# Design review: a minibinder against a lipoyl-binding domain-containing protein

Target sequence, from a lipoyl-binding domain-containing protein of Diacronema lutheri: MRRVLARRWLGPSRPGHAARAFASFTVDTPYISESVPLADGVLGVIEELRVAPGDLVKEGTVVAVVDTHKAALEVRSPAAGKVVRILVNVGDEIQERKPVMEVDGP

Starting minibinder, 85 residues: MSRLRQAIAHMKEIRKEVRRELAEVGMPEPVADEAISDLMDELFLAFLRTSLEGEAMKRFLDGRAEILLDEIIREWREEERRKAQ

Here is the predicted structure of the unmutated complex.
């Protein structure tokens, strides 16, 4: 009984060694459709990719540029990490809130 | 090139021309930025409502942009005159 409860409590909240190992995340295109009321969430076209698999990024690193109808939007990493894979190609049409890459946290 | 990619590319050129014209009439950059953002939203909505492609689409967007730009400049000049009173 006590050993089972201890595993359950320790599993989800392992201090000091879990957060870094499990901080895998995607970097997603932003949402900008507030002034364009159409439901499909069209954002634009991938103009540039600035990182490759294996590259290190920090919070705020620009990883891609998307051409939209009104601006070139910079897609930025929300956290530090190492790029695992690129999910899009230059020239791809992409919607809002779609992953462009996977990143493995520190 | 898809219809969306062609439109985005052409709108990029329209945006540059509109910015140049607003600067030539003396509109301050912060005011011009807001006007351009609004114009481009209207232009994109107009694009989504049509099925035009290629050169016909480009001519359509150019015509709509010209109308919107003329209105923006006219309203700006009227507001500037009102402020001067």
């Amino acid at each position: 009984m006590r050993r089972v409860l201890a595993r359950r409590w320790l599993g989800p909240s392992r201090p000091g060694h879990a957060a870094r190992a499990f901080a895998s995340f995607t970097v997603d295109t932003p949402y900008i459709s507030e002034s364009v009321p159409l439901a499909d969430g069209v954002l634009g076209v991938i103009e540039e990719l600035r990182v490759a698999p294996g590259d290190l990024v920090k919070e705020g690193t620009v990883v891609a540029v998307v051409d939209t109808h009104k601006a070139a939007l910079e897609v930025r990493s929300p956290a530090a990490g190492k790029v695992v894979r690129i999910l899009v190609n230059v020239g791809d049409e992409i919607q809002e809130r779609k992953p462009v890459m996977e990143v493995d946290g520190p | 090139m898809s219809r969306l990619r062609q439109a985005i590319a052409h709108m990029k050129e329209i945006r540059k021309e509109v910015r140049r014209e607003l600067a030539e009439v003396g509109m301050p950059e912060p005011v011009a930025d807001e006007a351009i953002s609004d114009l481009m939203d209207e232009l994109f909505l107009a694009f989504l409502r049509t099925s035009l492609e290629g050169e016909a689409m480009k001519r359509f967007l150019d015509g709509r942009a010209e109308i919107l730009l003329d209105e923006i400049i006219r309203e700006w000049r009227e507001e500037e005159r009102r402020k001067a009173q």

The site on the target combined strand residues, including V42, V45, D67, G91 and E93, with the loop stretches S35 to D40 and T68 to A71. In the starting binder, helix 1 lay across the strands and reached target H69 and K70 through M11 and R15. Helix 2 met the loops through M40, D41, F44, L45 and L48.

All structures and outcomes here were predicted by computation, and none came from an assay. Each candidate was made from the working design, the best at that point, and compared with it.

## 1. S2L and K12S

The pair S2L and K12S scored below the starting design. Binder S2 had hydrogen-bonded to target E93, and K12 in helix 1 had formed a salt bridge with target D67. Leucine lacks the hydroxyl and serine the charge, so either loss may have mattered. The candidate could not be placed reliably on the target, and neither change was kept.

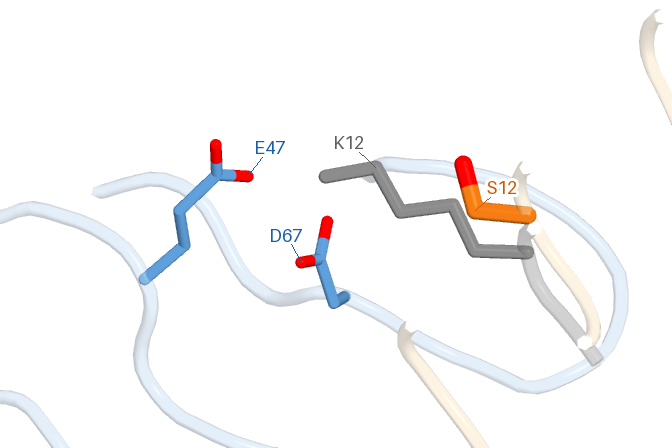
K12S near target E47 and D67, with the old side chain in gray, the new one in orange and target residues in blue. Each close-up shows one of several predicted models, with close polar atoms joined by dashes; the discussion ignores those that don't recur across predictions.

## 2. R5Q and D41Q

Together, R5Q and D41Q were computed to be highly unfavorable. Binder R5 had rested against target V45 and G91. Binder D41 had hydrogen-bonded to target S35 and H69, touched V36 and paired with the charge of K70. The glutamines removed a charge from each of helices 1 and 2, but the resulting pose was uncertain and their effects could not be separated. Both were dropped.

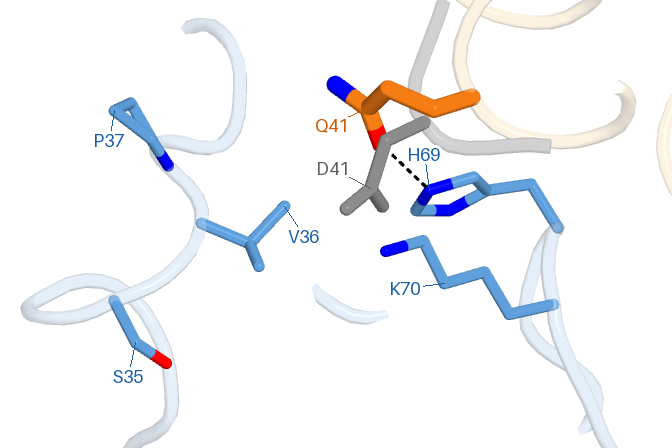
D41Q with target S35, V36, P37, H69 and K70.

## 3. R5K

R5K was predicted to be harmless but brought no gain, so arginine stayed. The lysine still lay against target V45 and hydrogen-bonded to the G91 backbone, while binder R15 gained a bond to the backbone of target K70. Either long, positive side chain apparently suited this position.

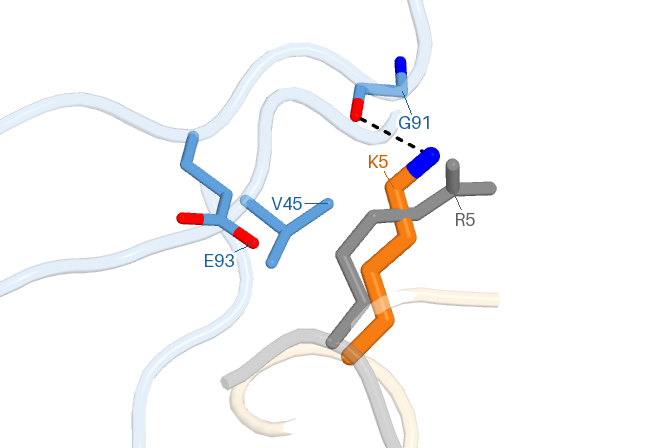
R5K beside target V45, G91 and E93.

## 4. D41T

With D41T, the binder was predicted to bind more weakly, and the change was discarded. No dependable pose emerged. Threonine is neutral and branches near the backbone, so it could not replace the salt bridge to target K70 and may have been poorly shaped for bonding to S35 and H69.

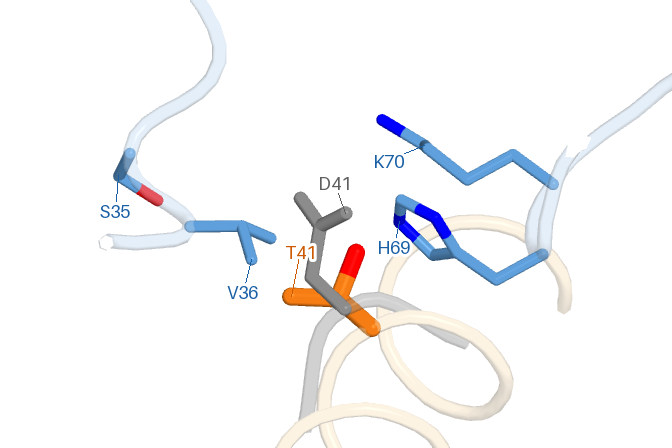
D41T among target S35, V36, H69 and K70.

## 5. F44Q

F44Q scored about level with the working design and was not adopted. On helix 2, phenylalanine had touched target V36, V42 and H69, and glutamine retained V36 and H69. This suggested that the ring and its contact with V42 contributed little at this stage.

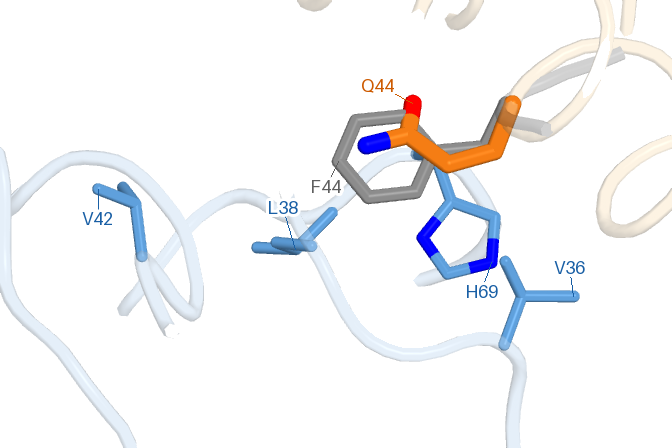
F44Q with target V36, L38, V42 and H69.

## 6. D41E

D41E was predicted to be harmful, and aspartate remained. Glutamate preserved the charge and added only a methylene group, yet the binder's placement became uncertain. Charge alone therefore seemed insufficient: meeting target S35, H69 and K70 together probably depended on aspartate's shorter reach.

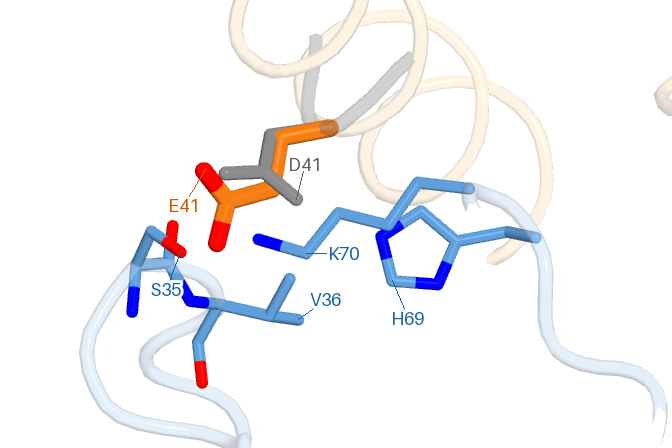
D41E, overlaid on the earlier design's pose, with target S35, V36, H69 and K70.

## 7. M40Y

The M40Y candidate scored far below the working design and was set aside. Binder M40, next to D41 on helix 2, had leaned on target K70. A broad, rigid ring may have crowded a spot that flexible methionine could fit, although no trustworthy pose was available to confirm this.

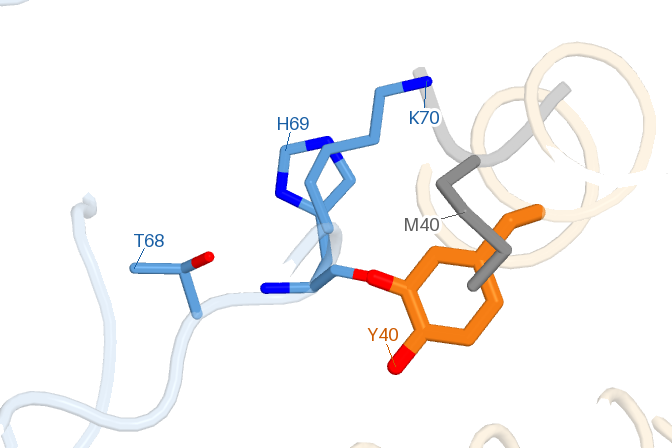
M40Y near target T68, H69 and K70.

## 8. L45Y

L45Y was computed to be neutral, so leucine was retained. It had covered target V36 and P37, whereas tyrosine met only V36. Elsewhere, binder R15 gained a hydrogen bond to the backbone of target K70. This part of helix 2 appeared to have room for a ring without benefiting from one.

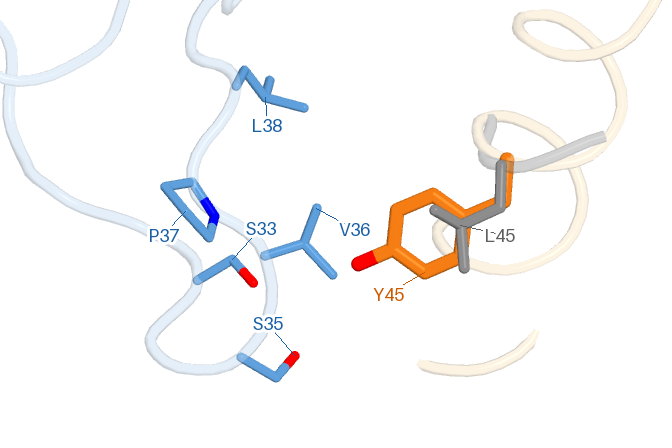
L45Y alongside target S33, S35, V36, P37 and L38.

## 9. M11Y

M11Y was predicted to be helpful and entered the working design. Both methionine and tyrosine reached from helix 1 to target H69, but a flat aromatic ring may have matched the histidine better. Binder R15 also gained a hydrogen bond to the backbone of target T68, consistent with a better fit along that loop.

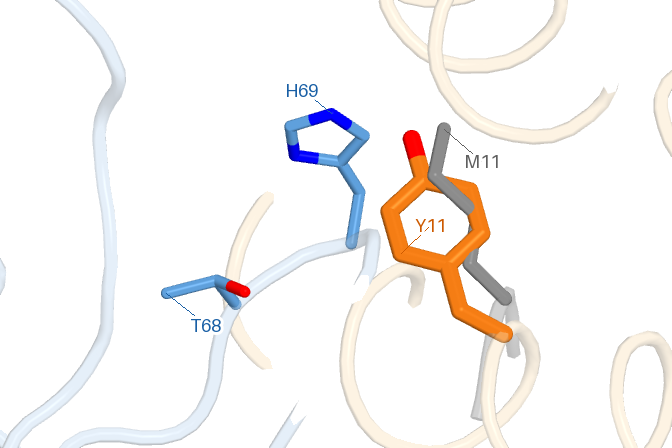
M11Y beside target T68 and H69.

## 10. F44Y

Adding F44Y gave a candidate predicted to bind more tightly, and it was carried forward. In the working design, binder F44 had contacted target V36 and H69. Tyrosine lay against L38 and H69 and hydrogen-bonded to the A39 backbone. Anchoring the new hydroxyl on this loop plausibly outweighed the lost contact between binder L45 and target P37.

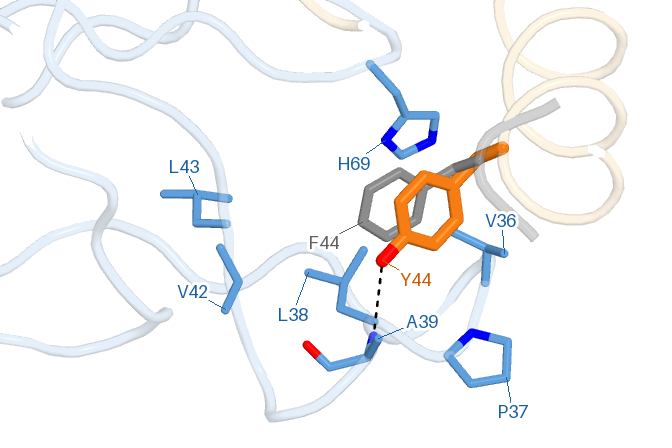
F44Y with nearby target residues, including V36, L38, A39 and H69.

## 11. Y44K

Y44K was predicted to be very harmful, so tyrosine stayed. Lysine still touched target H69, but it left L38 and exchanged the backbone bond at A39 for one at V42. Binder R15 lost its bond to target T68. New contacts from binder L4 and L45, to target G44 and L38 respectively, did not compensate. Since neutral glutamine had been tolerated here, the positive charge may have added to the cost of losing tyrosine's fit.

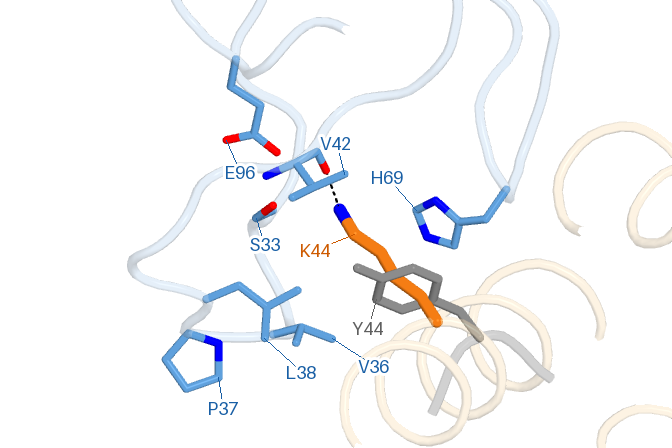
Y44K amid target residues including V36, L38, V42 and H69.

## 12. I8F

I8F scored about the same as the working design and was not taken up. On helix 1, isoleucine had contacted target G44, V45, D67 and T68, and the larger ring gave up D67 while adding V42 and H69. The salt bridge to target D67 passed from binder K12 to R15. Binder S2 and S37 lost their respective hydrogen bonds to target E93 and K70, so gains and losses may have cancelled.

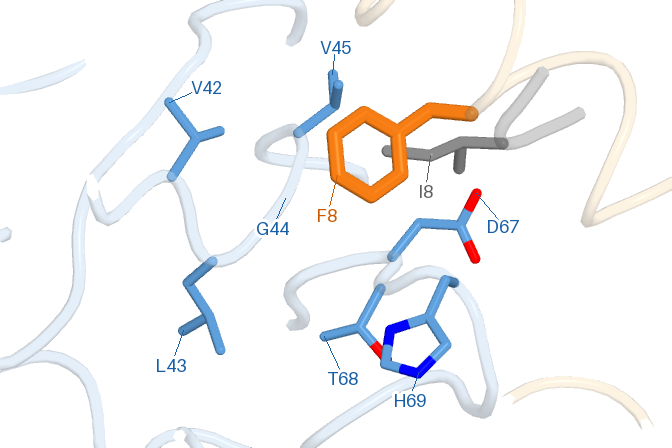
I8F with target V42 to V45 and D67 to H69.

## 13. Y11L

Y11L was computed to be unfavorable and was rejected. Leucine still reached target H69, but binder R15 lost its hydrogen bonds to the backbone of target T68 and H69, and binder S37 lost its bond to target K70. Tyrosine had now outscored both methionine and leucine, suggesting that its ring helped position the neighboring polar contacts.

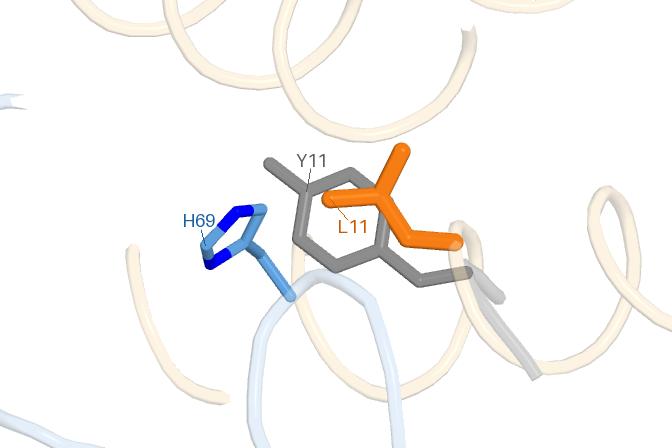
Y11L next to target H69.

## 14. I8F and G63P

The combination of I8F and G63P scored above the working design, and both changes were kept. Binder F8 made the same contacts as in candidate 12. Again binder R15 replaced K12 at target D67, and binder S37 let go of target K70. In addition, binder R15 settled against target H69, and binder L48 against target P37.

Because I8F alone had been neutral, the gain pointed to G63P, by itself or in concert with F8. Position 63, in helix 3, had no consistent target contact before or after, so its contacts did not explain the result. Proline may have restricted the binder's backbone in a useful way.

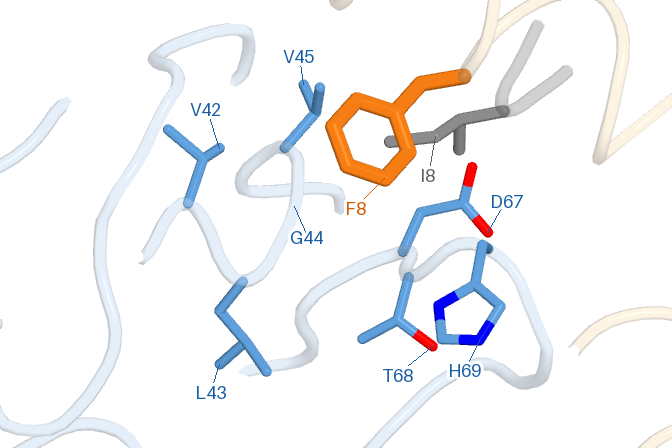
I8F among target residues including V42, G44, V45, T68 and H69.

## 15. L4R

L4R was computed to be favorable and joined the working design. Near the start of helix 1, leucine had touched only target V42. Arginine preserved that contact and formed salt bridges with target D40 and E93, so its long stem and charged tip seemed well matched to a nonpolar spot flanked by acids. Binder D41 also gained packing against target K70, while binder L48 lost target P37.

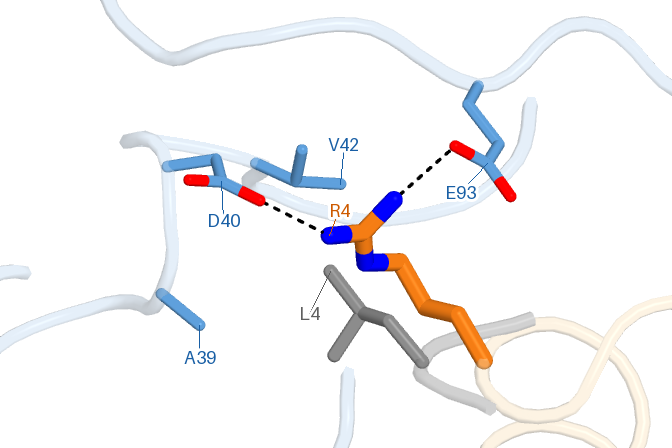
L4R with target A39, D40, V42 and E93.

## 16. R4Y

The R4Y candidate was predicted to bind much more weakly, and arginine was retained. Tyrosine touched target A39 but gave up V42 and the salt bridges to D40 and E93. A restored hydrogen bond from binder S2 to target E93 did not make up the difference, supporting the inference that this position benefited from positive charge.

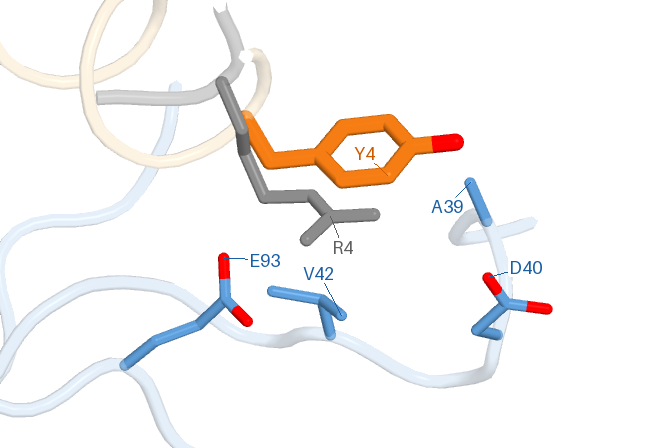
R4Y near target A39, D40, V42 and E93.

## The final design and what the target wants

Candidate 15 was the best overall, carrying L4R, I8F, M11Y, F44Y and G63P. It scored far above the starting design, and its interface was predicted with confidence.

Final sequence: MSRRRQAFAHYKEIRKEVRRELAEVGMPEPVADEAISDLMDELYLAFLRTSLEGEAMKRFLDPRAEILLDEIIREWREEERRKAQ

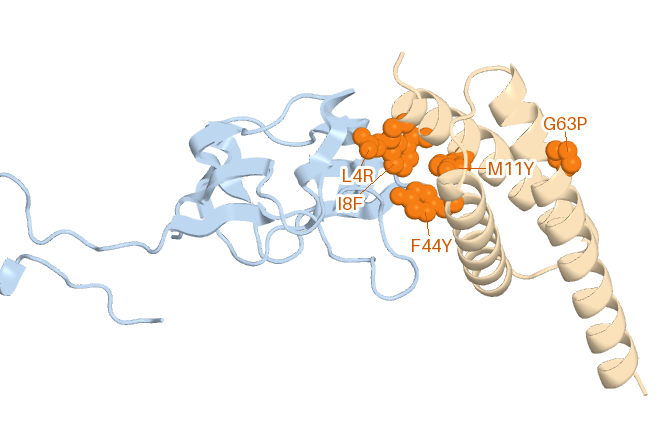
The whole final complex, with the target in pale blue, the binder in pale orange and side chains that differ from the start as orange spheres.

The predictions favored a binder that surrounded target H69 and complemented the nearby charges. On helix 1, that meant arginine at position 4 for target D40 and E93, and tyrosine at 11 against H69. Binder R15, which was never varied, engaged target D67 and the backbone of T68 and H69. Binder R5 and K12 completed this positive face, pairing with target E93 and E47 respectively. Position 5 also accepted lysine, and phenylalanine at 8 came with a gain only alongside proline at 63.

On helix 2, the predictions favored methionine at 40, aspartate at 41 for target S35, H69 and K70, and tyrosine at 44 to reach the target's A39 backbone. Binder position 45 was more permissive, taking leucine or tyrosine.

The modelled outcomes argued against tyrosine at binder positions 4 and 40, leucine at 11, lysine at 44, and removing the polar contacts of S2 and K12 together. They also argued for leaving D41 in place, since even a slightly longer side chain of the same charge was unfavorable.